Biochemist: The target is a YbgC/FadM family acyl-CoA thioesterase from an Omnitrophica bacterium. The binder is a nanobody, numbered sequentially along its chain.

Target sequence: MSTFTHKRRVYYHDTDCGGVVYYANYLKFFEEARTEHLRSKGIDLNKLADNSGILFAVVSAEVDYKSPARYGEEIDVLSKIIKINPASILFYNEALRDGKALVKCKTKLVSIDLKFKPVAIPQETSNLLGKL

Starting nanobody: EVQLVESGGGLVQPGGSLRLSCAASGGTSPISLRGWFRQAPGKEREFVAAIMTSSGRTAYADSVKGRFTISADNSKNTAYLQMNSLKPEDTAVYYCAKSSPSRLRDWGQGTLVTVSS

Where does it sit?

Structural biologist: Against a helix bearing the target's Asn46 and Asp50, a strand running through Leu55 and Val58, and a loop carrying Leu114 and Phe116. The binder's CDR2 meets the helix, CDR3 pairs with the strand, and all three CDRs join framework residues Phe37 and Phe47 around Phe116. Every structure and binding outcome here is computed, and none of these nanobodies has been made or measured.

Biochemist: With the starting design as the reference, what does S100I in CDR3 do?

Structural biologist: Predicted binding is essentially unchanged. The binder's Ser100 only grazes the target's Leu55, Phe56 and Ala57, and isoleucine just brushes two of them, so its hydrophobic surface finds little use. The binder's Ala59 also leaves the target's Lys115. Serine stays.

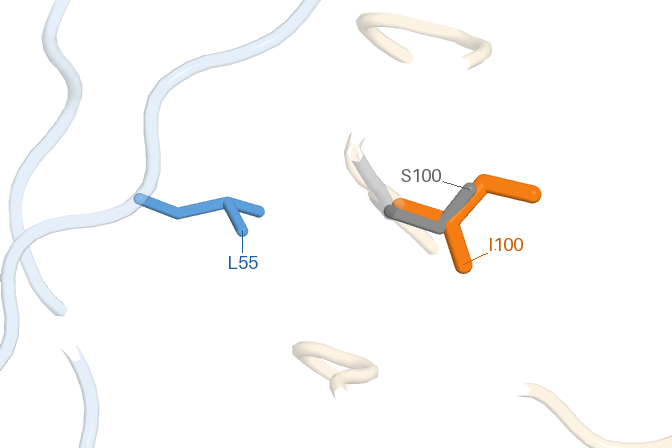
S100I beside the target's Leu55, with the old side chain gray, the new one orange and target residues blue. In every panel, a dashed line is a polar contact in that particular model; some don't hold up in repeat predictions, and the text doesn't count them.

Biochemist: And R103V, further along that loop?

Structural biologist: It is about as good a predicted binder as the reference, and is not kept. Arginine and valine both sit at the fringe of the target's Ala57 and Val58, and the binder's Ala59 again loses Lys115. The positive charge seems dispensable here.

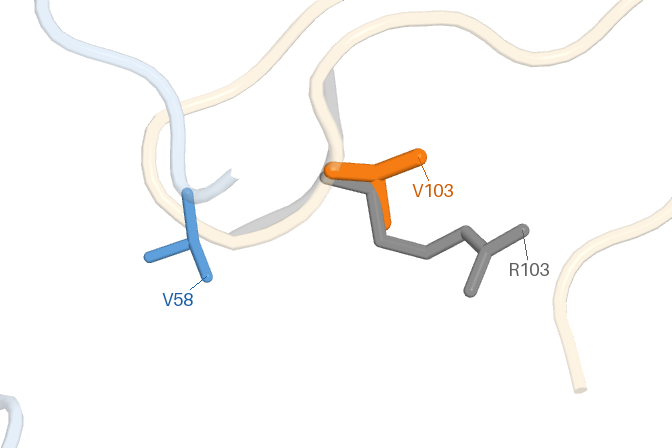
R103V near the target's Val58.

Biochemist: How about I31F/K98R, in CDR1 and CDR3?

Structural biologist: That mutant is a poorer predicted binder. Phenylalanine rests on the target's Asn46 just as isoleucine does, and arginine, like lysine, hardly reaches Phe116. The larger side chains gain nothing, while the binder's Met52 loses the target's Gly53. Either mutation could be responsible.

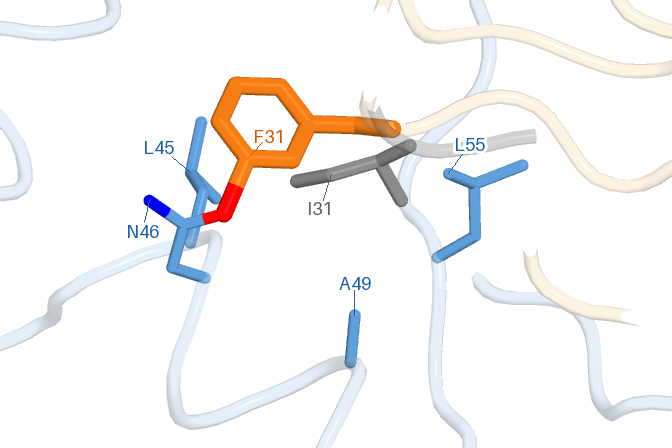
I31F with the target's Leu45, Asn46, Ala49 and Leu55.

Biochemist: What happens with G35L/A50Q?

Structural biologist: Predicted binding is greatly reduced, and the nanobody can no longer be placed reliably on the target. In the reference, Gly35 at the end of CDR1 lies just off the target's Phe116, and Ala50 in CDR2 presses against it. Enlarging both may fill the space the ring needs, though this pair cannot separate their effects.

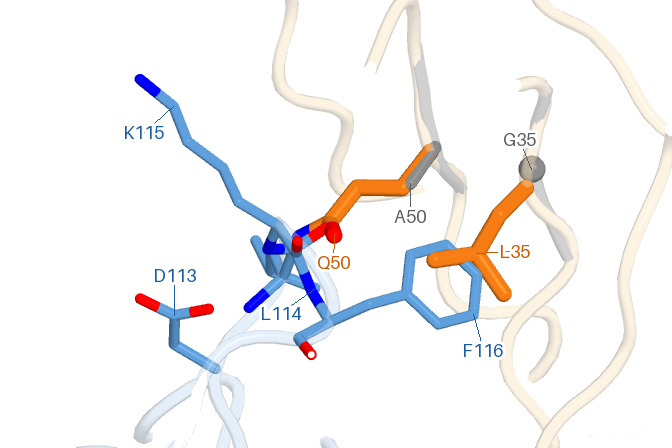
G35L/A50Q laid onto the reference pose, with the target's Asp113, Leu114, Lys115 and Phe116.

Biochemist: What about L33W in CDR1?

Structural biologist: It makes a poorer predicted binder. The binder's Leu33 lies against the target's Leu114 and Phe116. Tryptophan keeps both, spreads onto Ala49, Gly53, Ile54, Leu55 and Asp113, and hydrogen-bonds to the Asp113 backbone. Meanwhile the binder's Met52 loses Gly53. Perhaps the indole crowds its neighbors, but the contacts alone do not account for the decline. Touching more of the target is no guarantee of improvement.

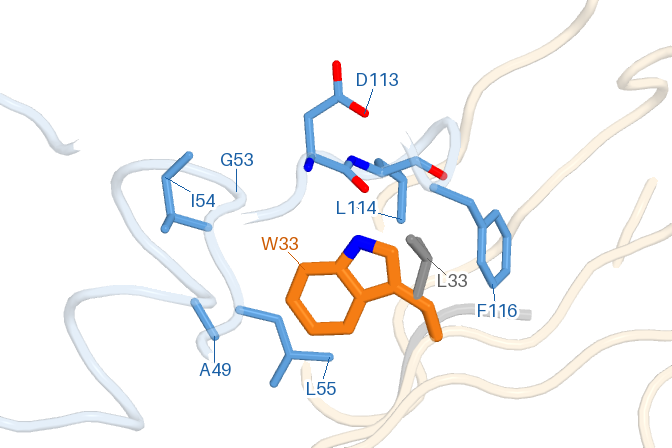
L33W among the target's Ala49, Gly53, Ile54, Leu55, Asp113, Leu114 and Phe116.

Biochemist: And G35R by itself?

Structural biologist: This is a far poorer predicted binder, with no dependable binding arrangement to inspect. A long, charged side chain replaces the binder's glycine next to the target's Phe116, where it probably has neither room nor a way to satisfy its charge.

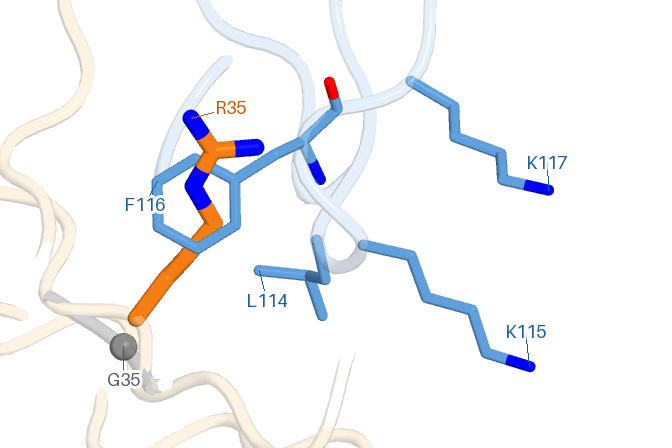
G35R laid onto the reference pose, with the target's Leu114, Lys115, Phe116 and Lys117.

Biochemist: How does G35I compare with the reference?

Structural biologist: Predicted binding is sharply reduced, again without a trustworthy pose. Isoleucine would normally suit an aromatic neighbor, so charge cannot be the whole explanation. Every mutant with a bulky residue here fares badly, which suggests that the binder's Gly35 contributes empty space for the target's Phe116.

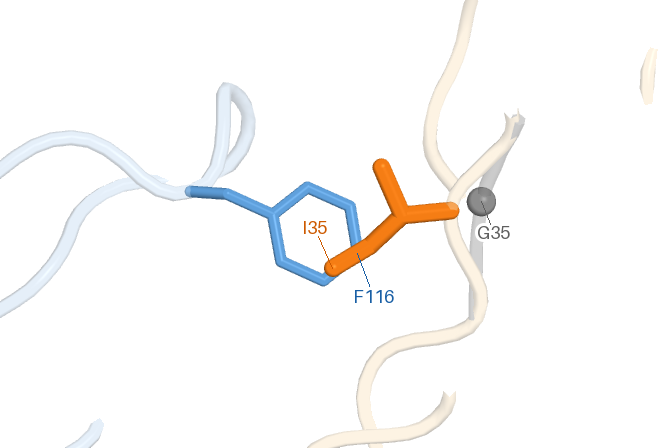
G35I laid onto the reference pose beside the target's Phe116.

Biochemist: Back in CDR3, what does S99K give?

Structural biologist: No real change in predicted binding. The binder's Ser99 touches the target's Phe116, and lysine's longer chain also reaches Ala57 and Ile112. The binder's Ile31 picks up the target's Leu55, and its Arg57 picks up Gly53 and Leu114. However, the binder's Leu104 gives up those same Ala57 and Ile112 contacts, plus its backbone hydrogen bond to Val58. It looks like an even trade, and the reference stands.

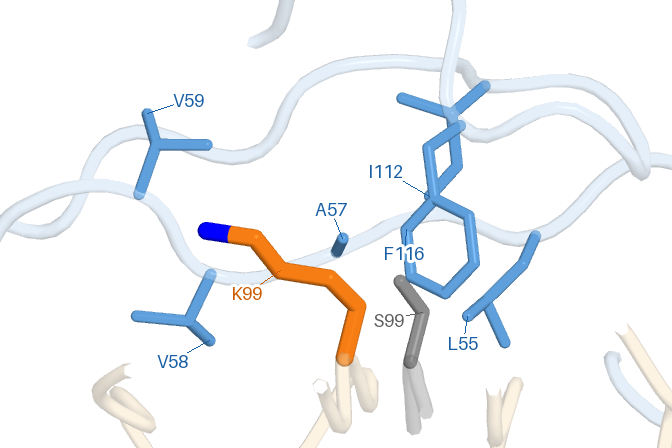
S99K with the target's Leu55, Ala57, Val58, Val59, Ile112 and Phe116.

Biochemist: And S100Y?

Structural biologist: Predicted binding is reduced. Tyrosine skims the target's Leu55, Phe56 and Ala57 no more closely than serine does, and the binder's Ala50 loses Phe116. Since isoleucine is tolerated here, the larger ring may be nudging the nanobody out of place.

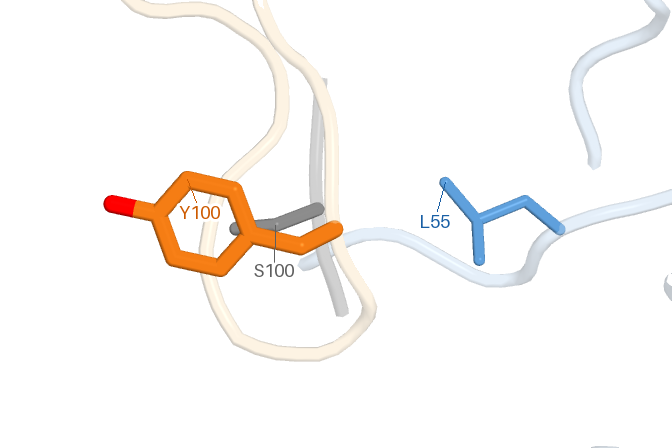
S100Y beside the target's Leu55.

Biochemist: What if the two neighbors change together, as S100Y/P101I?

Structural biologist: That too is a poorer predicted binder than the reference. Tyr100 remains peripheral. The binder's Pro101 lies on the target's Leu55 and makes a backbone hydrogen bond with Val58, whereas isoleucine loses both and meets Leu45 instead. Weaker pairing with the strand could matter, but the tyrosine is unfavorable on its own, so P101I cannot be singled out.

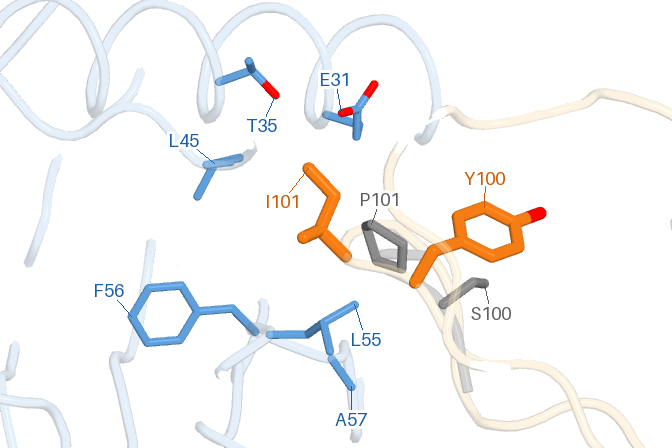
S100Y/P101I with the target's Glu31, Thr35, Leu45, Leu55, Phe56 and Ala57.

Biochemist: What does S54Q do in CDR2?

Structural biologist: It leaves predicted binding about the same, and is not adopted. The binder's Ser54 hydrogen-bonds to the target's Asp50, while glutamine merely brushes Asn46. The binder's Ala59 also slips off Lys115. That hydrogen bond appears to be worth little, perhaps because water can replace it.

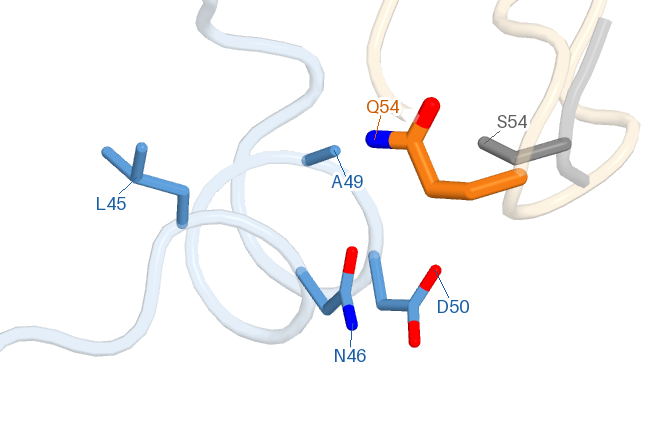
S54Q near the target's Leu45, Asn46, Ala49 and Asp50.

Biochemist: How about the binder's R34M, in CDR1?

Structural biologist: This mutant is a better predicted binder and becomes the reference. The contacts do not show why. Both side chains have only marginal contact with the target's Phe116, while the binder's Ala59 loses Lys115 and its Leu104 loses Ile112. This position usually faces a nanobody's core, so methionine may support the binding surface better than a buried charge does.

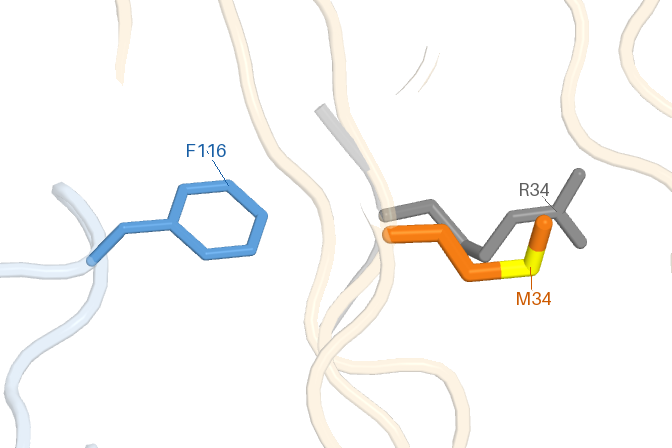
R34M near the target's Phe116.

Biochemist: With Met34 in place, what does R103T do?

Structural biologist: Predicted binding is reduced. Threonine, like arginine, scarcely touches the target's Ala57 and Val58, leaving no visible cause. The similarly shaped valine is neutral on the earlier reference, so lost length or charge is not an obvious answer. Arg103 stays.

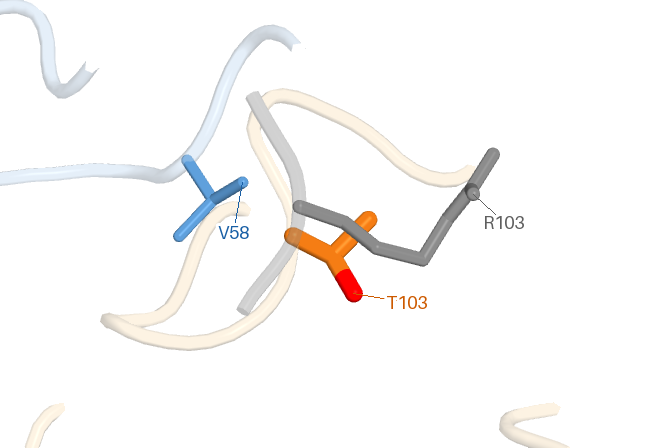
R103T near the target's Val58.

Biochemist: And L104P next door?

Structural biologist: Predicted binding is improved, so it is carried forward with Met34. The binder's Leu104 covers the target's Ala57 and Val59 and shares a backbone hydrogen bond with Val58. Proline, which has no amide hydrogen, lies against Val58 instead, and backbone pairing with that residue passes from the binder's Pro101 to Ser100. The binder's Arg57 and Ala59 gain the target's Leu114 and Lys115, respectively, although its Ser54 loses the hydrogen bond to Asp50 and its Arg105 loses one to the Phe116 backbone. Proline may stiffen CDR3 in a shape that fits the strand.

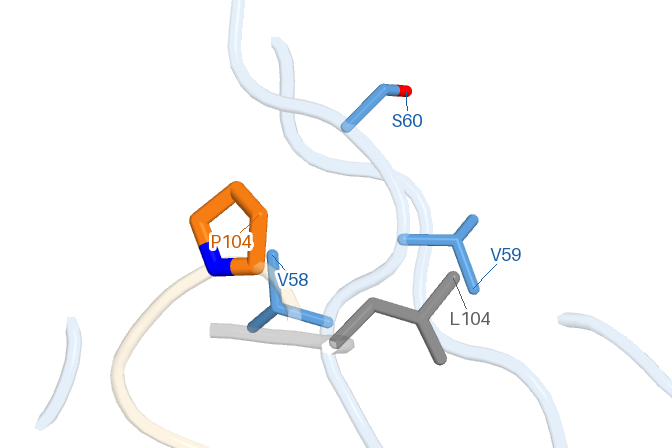
L104P with the old binder laid onto the new pose, beside the target's Val58, Val59 and Ser60.

Biochemist: From there, what about A50T/P104S?

Structural biologist: It is a much poorer predicted binder. Thr50 keeps alanine's contact with the target's Phe116 and adds a hydrogen bond to the Leu114 backbone, but the binder's Phe47 and Ala97 both come off Phe116. Ser104 largely gives up proline's hold on Val58. Around the edges, the binder's Ser54 regains Asp50, Leu33 meets the target's Leu55, and Pro101 replaces Ile31 on Leu45. A disturbed pocket, a looser CDR3 or both could outweigh the added hydrogen bonds. Neither mutation is kept.

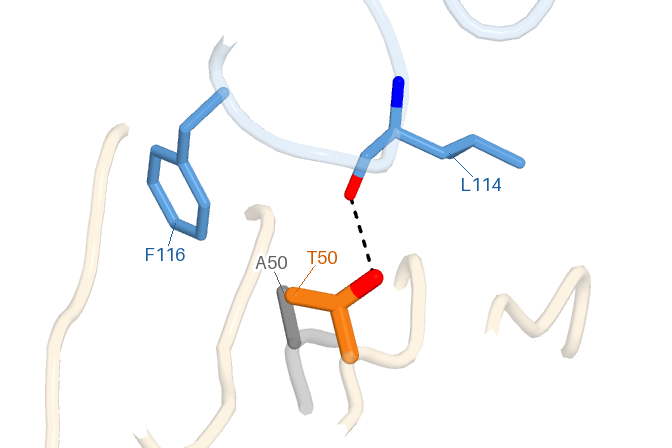
A50T with the target's Leu114 and Phe116.

Biochemist: And P30G/P101T, in CDR1 and CDR3?

Structural biologist: The pair gives a better predicted binder and becomes the reference. The binder's Pro30 has no consistent partner, and glycine only grazes the target's Glu31. Thr101 retains proline's contact with the target's Leu55 and its backbone hydrogen bond to the target's Arg34, while adding a hydrogen bond to Glu31. The binder's Pro104 also extends onto Val59 and Ser60. Threonine plausibly suits this spot by offering a methyl group for packing and a hydroxyl for the carboxylate, but glycine's flexibility may contribute too.

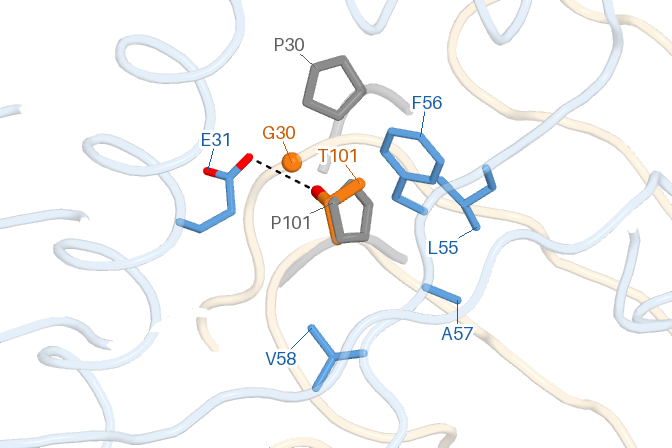
P30G/P101T with the target's Glu31, Leu55, Phe56, Ala57 and Val58.

Biochemist: Which design is best overall?

Structural biologist: The one carrying P30G/R34M/P101T/L104P. It is a far better predicted binder than the starting nanobody, with a confidently modelled interface.

Its sequence: EVQLVESGGGLVQPGGSLRLSCAASGGTSGISLMGWFRQAPGKEREFVAAIMTSSGRTAYADSVKGRFTISADNSKNTAYLQMNSLKPEDTAVYYCAKSSTSRPRDWGQGTLVTVSS

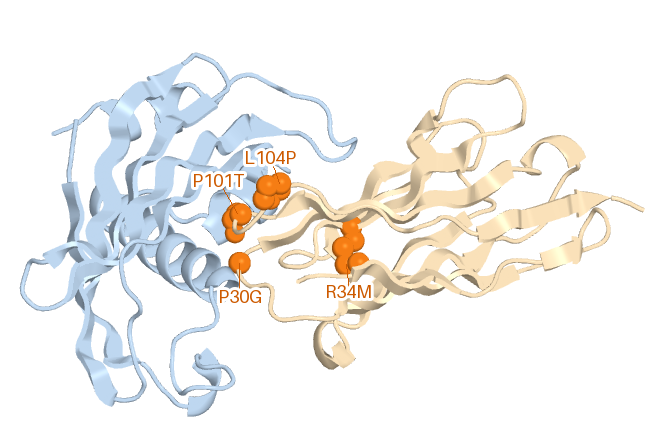
The whole final complex, with the target pale blue, the binder pale orange and side chains that differ from the start as orange spheres.

Biochemist: So what does this target want from a binder?

Structural biologist: The predictions favor a roomy, mostly hydrophobic pocket for its Phe116, lined by the binder's Leu33, Phe37, Phe47, Ala50, Ala97, Ser99 and Arg105, with Gly35 leaving space and Met34 likely supporting it from behind. The binder's Ile31 and Met52 supply nonpolar packing against the target's helix and Leu55.

Along the strand, they favor backbone pairing between the binder's Ser100 and the target's Val58, with proline at 104 lying over Val58, Val59 and Ser60. Threonine at 101, together with glycine at 30, fits the polar patch formed by the target's Glu31 and Arg34.

They disfavor bulk at binder position 35 above all, along with tryptophan at 33, tyrosine at 100 and threonine at 103. Enlarging Ala50 looks risky, though it changes only alongside other mutations. Extra contacts or hydrogen bonds are not expected to help if they unsettle the fit around Phe116.